Designing a minibinder for a winged helix-turn-helix transcriptional regulator from Bacillota

Target sequence: MELTKLLKAMSDETRFKILTLLLEHNYCVRGLAKKLDLSEAAVSQHLKILKEAELIVGEKKGYFMHYDVKRDKLHQISSQIEELALIERKTCKPENANCKTSEKTRCHNQKDSSNGYKEGCRHNHGSRHRYKA

Starting binder: GSSGYYEINGERFRVEEVAEIEDDPVAKYKAVLTRGDNTVTIYFDDDNEVVMIYVESDDEEEKRRVMELVFEYVNEKQENENIFKQIKKAQ

Predicted complex (target, then binder):
């Protein structure tokens, strides 16, 4: 599932609280409803949205079901957000044909204050993890 | 009759503790039940309705099985029975 769809499902204030509560405690629907001061029907609607986004799992059988948070999905989101935060500012103009070949290795760390000899900067080991769980 | 055991869907659990909880806005009571290496803690509110269930087990598969067992039981019984008082009486 795409990151933006996962974020959309979990960004609601109530749904984020539900994820937090389910990670901390094994609440049933009644417990969540009391904790959030919501009806059981309203909580069930939020749980459905989280389940459809694959952020939680639960087997619907009988009257109420328990739900577990998919921690692997939370780790996936965290890794993708980390990758976003680590995008480096490009140092050459988009029309420069050789911009893609060497700039990343040259200017990974932009905290070098000044150096008359460096168009490039020292290499930074900004390795990126596609999957970190 | 209290036997010290409470039956959940055919499995007998020892009632280890029934206690009141302070300083929680939702849970007012807990019951701690054990069977083999499994520990089940059930929390109840002021109306004696179940609000949280914990299962501890050495085996993740067994933990999941027991969690589903207890949730199914609570879903089936809570509307017609006072589970908290039954566990307390069995203590």
């Amino acid at each position: 599932m795409e990151l933006t769809k996962l974020l959309k499902a979990m960004s609601d204030e109530t749904r984020f609280k539900i994820l937090t509560l389910l990670l901390e405690h094994n609440y049933c629907v009644r417990g969540l409803a009391k904790k959030l001061d919501l009806s059981e029907a309203a909580v069930s609607q939020h749980l459905k949205i989280l389940k459809e986004a694959e952020l939680i799992v639960g087997e619907k059988k009988g009257y109420f079901m328990h739900y577990d948070v998919k921690r692997d999905k939370l780790h996936q989101i965290s890794s993708q957000i980390e990758e976003l935060a680590l995008i480096e500012r490009k140092t050459c103009k988009p029309e420069n044909a050789n911009c893609k070949t060497s700039e990343k290795t040259r200017c990974h760390n932009q905290k070098d204050s000044s150096n008359g000899y460096k168009e490039g900067c020292r290499h930074n080991h900004g390795s990126r993890h596609r999957y970190k769980a | 009759g209290s036997s010290g055991y409470y039956e959940i869907n055919g499995e007998r659990f020892r009632v280890e503790e029934v206690a009141e909880i302070e300083d929680d806005p939702v849970a007012k009571y807990k019951a701690v039940l054990t069977r083999g290496d499994n520990t089940v803690t059930i929390y109840f509110d002021d109306d004696n309705e179940v609000v949280m269930i914990y299962v501890e087990s050495d085996d993740e598969e067994e933990k999941r099985r027991v969690m589903e067992l207890v949730f199914e039981y609570v879903n089936e019984k809570q509307e017609n029975e006072n589970i908290f008082k039954q566990i307390k009486k069995a203590q």

All structures and outcomes here are computed predictions, judged at the binding interface, rather than measurements.

Problem: The starting binder is the first baseline. What does P25Y+Y54M, in a loop and strand 5, do to it?

Solution: It scores level with the baseline, which stays. Neither version has a reliably modelled placement on the target, so there are no contacts to compare.

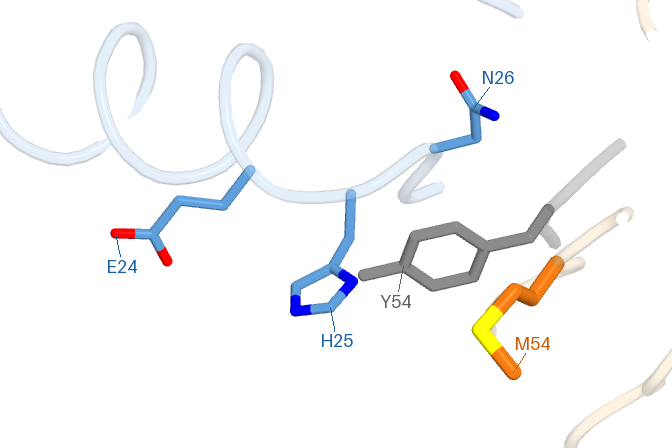
Y54M near the target's Glu24, His25 and Asn26, with the old side chain gray, the new one orange and target residues blue. Throughout, dashed lines are the polar contacts of just the one model drawn; the text goes by what most predictions agree on, which may be fewer bonds.

Problem: How does the binder fare with the loop mutations D47E+E49L?

Solution: It is more likely to bind, by the model, and becomes the baseline. A definite pose emerges, in which Glu47 forms a salt bridge with the target's helical Arg30 and Leu49 rests against the same arginine. A longer acid may reach the charged tip while leucine covers the hydrocarbon stem, though this step cannot divide the credit.

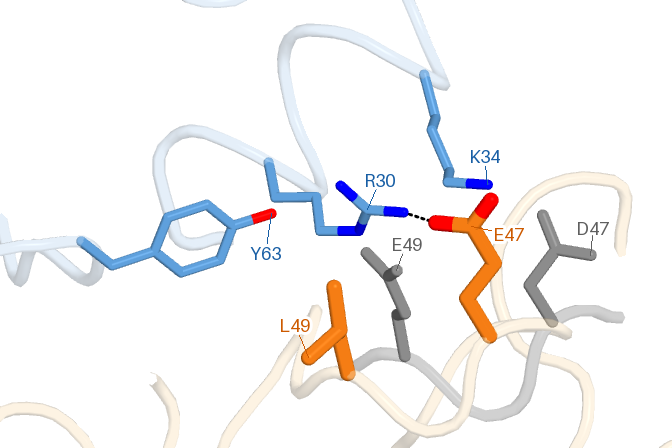
D47E+E49L with the target's Arg30, Lys34 and Tyr63.

Problem: What follows from V51K, in strand 5?

Solution: The variant scores far below the baseline and is dropped. Val51 pairs backbone to backbone with the target's Cys28 and nestles against its Arg30 and Gly31, whereas with lysine no dependable pose remains. A long, positive side chain probably suits neither the close fit nor the neighbouring arginine.

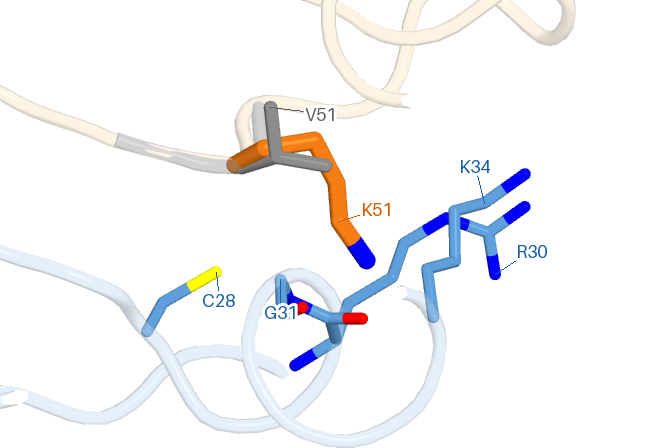
V51K laid onto the earlier pose, with the target's Cys28, Arg30, Gly31 and Lys34.

Problem: What is the effect of V50P+Q86R, in a loop and helix 2?

Solution: The pair is predicted to be harmless but no help, so the baseline stands. Val50 only grazes the target's Cys28, Arg30 and Phe64, while proline settles on Phe64. Binder Ile53 and Asn75 also gain packing on the target's Cys28 and Lys61, and position 86 has no lasting contact either way. Extra contacts need not mean a better design.

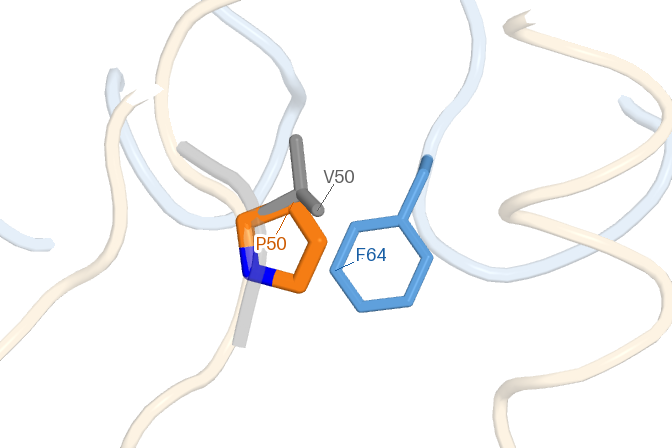
V50P beside the target's Phe64.

Problem: How does V50M+Y54D, in a loop and strand 5, compare?

Solution: It outperforms the baseline in silico and replaces it. The contacts offer little explanation. Met50 merely brushes the target's Cys28 and Arg30, and Asp54 gives up tyrosine's hydrogen bond to target His25 and most of its packing on His25 and Asn26. Binder Met67 takes over from Met52 against Asn26, and binder Val74 leaves the target's Phe64.

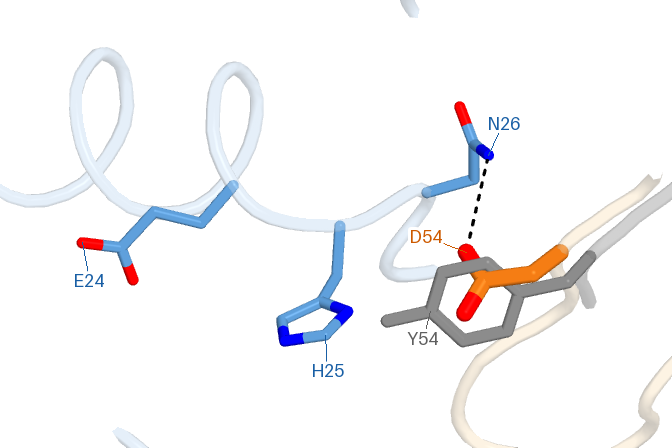
Y54D with the target's Glu24, His25 and Asn26.

Problem: What happens with M67L+Q86R, in helices 1 and 2?

Solution: The pair is predicted to be helpful and is carried forward. Leu67 lies against the target's Asn26 and His66, as methionine does, and binder Asp54 gains a hydrogen bond to target His25. The less flexible leucine may steady this region. Arg86 again makes no stable contact, but an indirect contribution cannot be excluded.

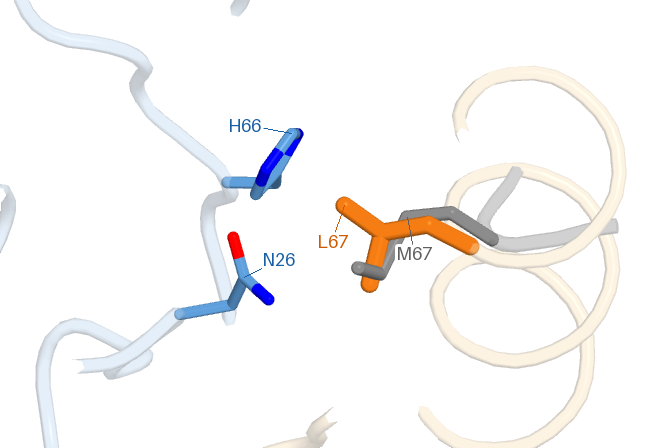
M67L with the target's Asn26 and His66.

Problem: Where does L49M+V51I+F71I, spanning a loop, strand 5 and helix 1, leave the design?

Solution: It scores above the baseline and takes its place. Met49 keeps the target's Arg30 and also reaches its Tyr63, while Ile51 preserves all of valine's contacts. Ile71 retains the target's Phe64 and His66 but gives up phenylalanine's contacts with Cys28 and Met65.

Elsewhere, binder Ile53 and Asp54 gain packing on target Phe64 and His25, and the Met50 backbone hydrogen-bonds to Tyr63, although binder Glu72 loses its salt bridge to target Lys61. The nonpolar surfaces may fit together better, but no single mutation can be credited.

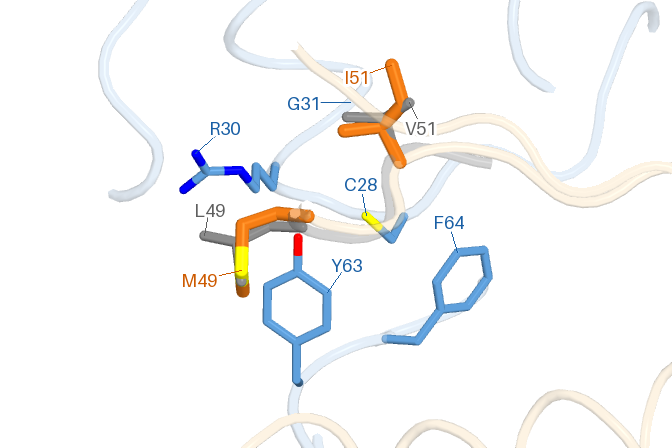
L49M and V51I with the target's Cys28, Arg30, Gly31, Tyr63 and Phe64.

Problem: What does D54R+L67Q do in strand 5 and helix 1?

Solution: By the model, the binder is much less likely to bind, and the baseline is kept. Arg54 touches the target's His25 without aspartate's hydrogen bond, and polar Gln67 hardly meets its Asn26, where leucine packs. Binder Ile53 also loses a hydrogen bond to Asn26, and Ile51 slips off target Arg30. New contacts with the target's Lys35, Asn26 and Lys61 apparently cannot make up for the disturbed strand.

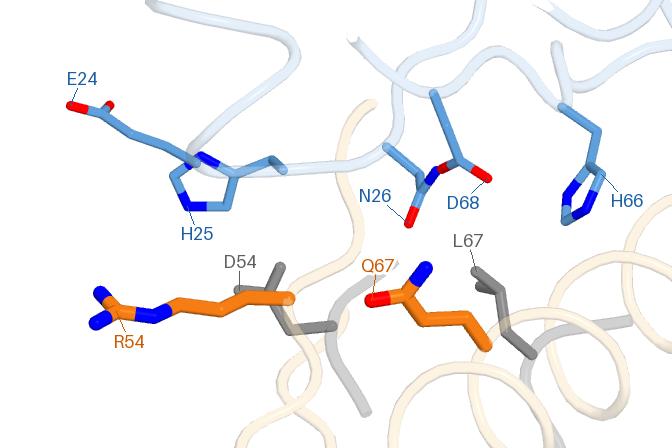
D54R+L67Q with the target's Glu24, His25, Asn26, His66 and Asp68.

Problem: Does the loop mutation D59S make a difference?

Solution: It is predicted to be helpful and joins the baseline. Neither aspartate nor serine holds a contact with the target, so the effect is presumably indirect. The backbone of binder Gln78 gains a hydrogen bond to target Tyr63, while Met49 loses its packing and Met50 its hydrogen bond there. This exchange does not clearly explain the gain.

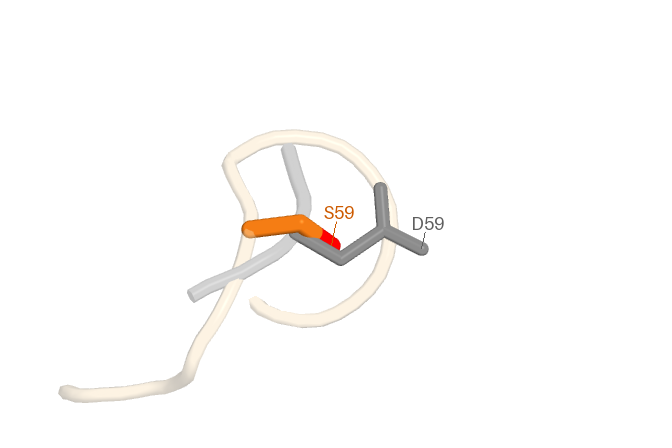
D59S, with no target residue close enough to be drawn.

Problem: What comes of L67F+I71P, both in helix 1?

Solution: The pair underperforms badly in silico and is discarded. Phe67 adds the target's His66 to leucine's contact with Asn26, but Pro71 loses isoleucine's hold on Phe64 and His66. Binder Gln78 also comes away from target Tyr63. Proline lacks the backbone hydrogen donor a helix relies on, making it the likelier culprit, though it is not tested alone.

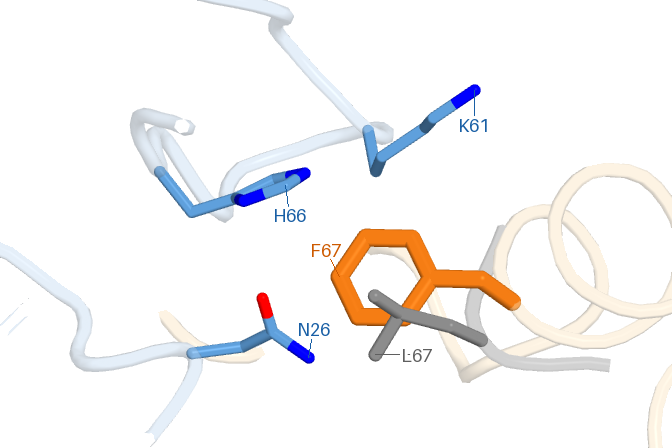
L67F with the target's Asn26, Lys61 and His66.

Problem: How does M50P+F84L+K89E, in a loop and helix 2, perform?

Solution: It scores about even with the baseline and is not adopted. Pro50 keeps methionine's packing on the target's Phe64 and adds packing and a backbone hydrogen bond at Tyr63. Binder Met49 returns to that tyrosine, while Gln78 loses its bond to it, so the changes may cancel. Positions 84 and 89 have no persistent target contact before or after.

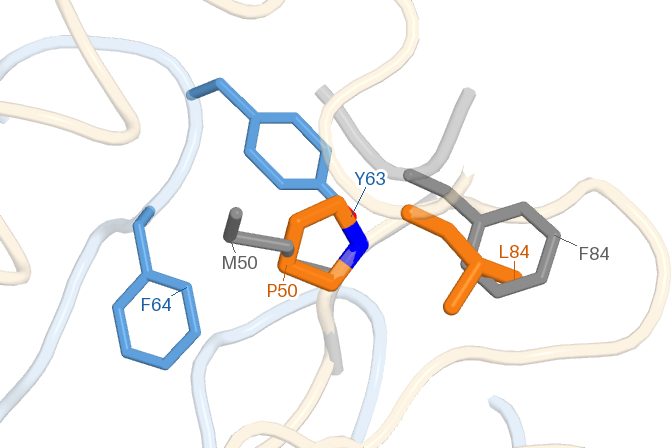
M50P and F84L with the target's Tyr63 and Phe64.

Problem: What is the result of N75Q+Q78F, in helix 1 and the following loop?

Solution: The pair is predicted to be very harmful, so the baseline stays. Asn75 ordinarily sits against the target's Gly62 and hydrogen-bonds to the backbone of Tyr63 and Phe64, while Gln78 bonds to and leans on Tyr63. The variant has no trustworthy pose. Bonds to a backbone need precise reach, which glutamine may overshoot, and the bulky phenylalanine could also interfere.

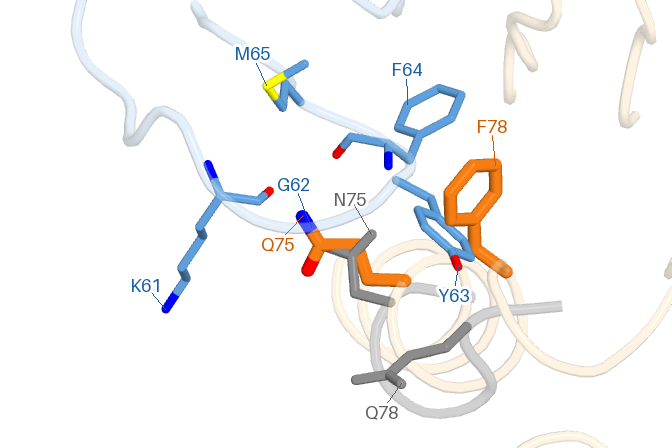
N75Q+Q78F laid onto the earlier pose, with the target's Lys61, Gly62, Tyr63, Phe64 and Met65.

Problem: How do D45Y+I53L, in a loop and strand 5, affect the design?

Solution: The variant scores below the baseline and is set aside. Leu53 keeps isoleucine's backbone bonds to the target's Asn26 and its packing on Phe64. Tyr45 still touches target Lys34, but lacks aspartate's salt bridges to it and to Arg30. Binder Asp46 and Glu47 lose their bridges too, and Ile51 leaves Arg30. The lost charge pairing probably outweighs new contacts from binder Met49 to Lys34 and Met50 to Tyr63.

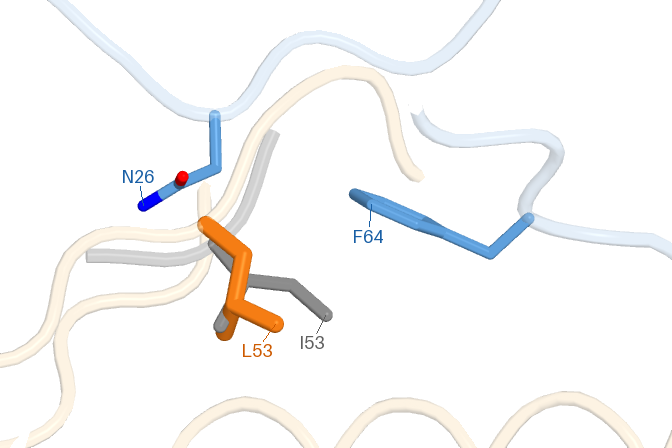
I53L with the target's Asn26 and Phe64.

Problem: What do the loop mutations E47I+M50H bring?

Solution: They leave the binder far less likely to bind, by the model, and are not kept. Glu47 pairs with the target's Arg30 and Met50 lies on its Phe64 in the baseline, but the variant cannot be placed with confidence. Isoleucine cannot form a salt bridge, and histidine is more polar than methionine, so either could be responsible.

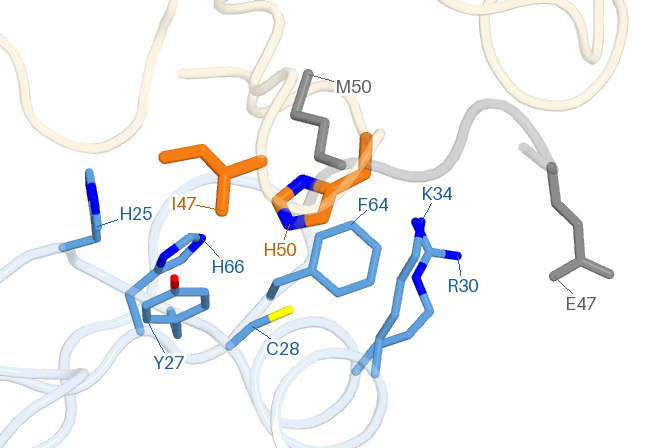
E47I+M50H with the target's His25, Tyr27, Cys28, Arg30, Lys34, Phe64 and His66.

Problem: How does E47D+L67Y, in a loop and helix 1, measure up?

Solution: It scores far below the baseline, which is retained. Asp47 preserves the salt bridge to the target's Arg30, and Tyr67 adds a hydrogen bond to leucine's packing on Asn26. Binder Asp24 and Asp54 gain polar links to target Lys35 and Asn26, and only the bond from binder Gln78 to Tyr63 disappears. These contacts do not account for so large a drop, though tyrosine may be too bulky here.

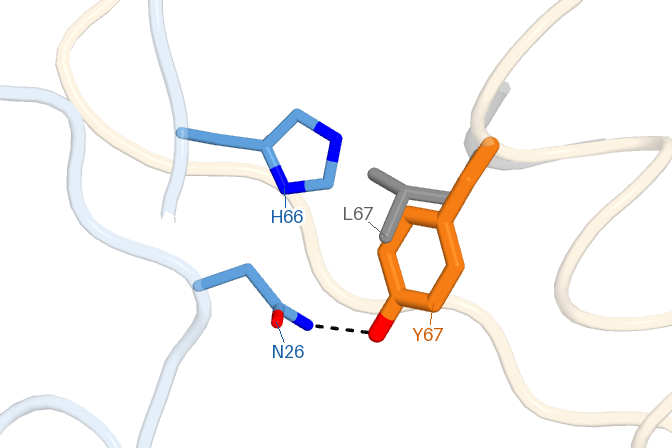
L67Y with the target's Asn26 and His66.

Problem: What about E47D+N80K, in a loop and helix 2?

Solution: This pair underperforms in silico and is not taken up. Asp47 again bridges to the target's Arg30, but Lys80 loses asparagine's packing on Tyr63. Binder Gln78 loses its bond to that tyrosine, while Met49 gains contact with it. A looser hold on Tyr63 could matter, but both steps with E47D decline, so the shorter acid may also carry a cost.

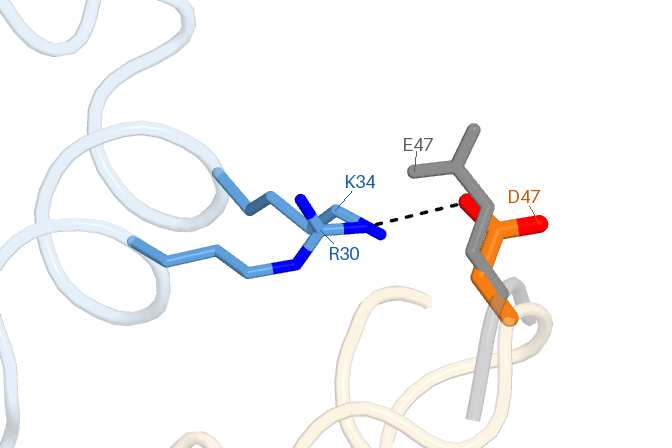
E47D with the target's Arg30 and Lys34.

The best design is the baseline reached with D59S. It combines D47E+E49M+V50M+V51I+Y54D+D59S+M67L+F71I+Q86R, has a confidently predicted interface and scores far above the start.

Final binder: GSSGYYEINGERFRVEEVAEIEDDPVAKYKAVLTRGDNTVTIYFDDENMMIMIDVESDSEEEKRRVLELVIEYVNEKQENENIFKRIKKAQ

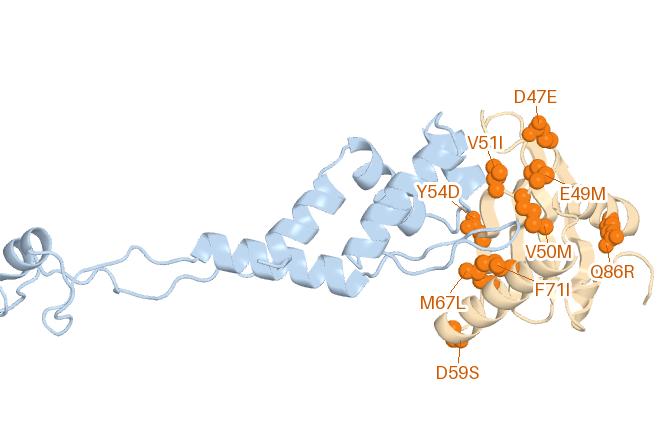
The whole final complex, with the target pale blue, the binder pale orange and side chains that differ from the start as orange spheres.

The predictions favor an acidic loop facing the target's Arg30 and Lys34, with aspartates at binder positions 45 and 46, glutamate at 47 and a nonpolar residue at 49. They favor a strand that pairs with the backbone of target Cys28 and Asn26 through branched, nonpolar residues at 51 and 53, followed by Asp54 bonding to target His25. Methionine or proline at binder position 50 suits the target's Phe64, and aliphatic Leu67 and Ile71 cover its Asn26, Phe64 and His66. The binder's polar Asn75, Gln78 and Asn80 hold the target loop from Gly62 to Phe64.

The clearest thing to avoid is lysine at binder position 51. On the evidence of combined mutations, the predictions also disfavor removing the loop's acids, arginine at 54, polar or aromatic residues at 67, proline within helix 1, and larger side chains at 75, 78 and 80.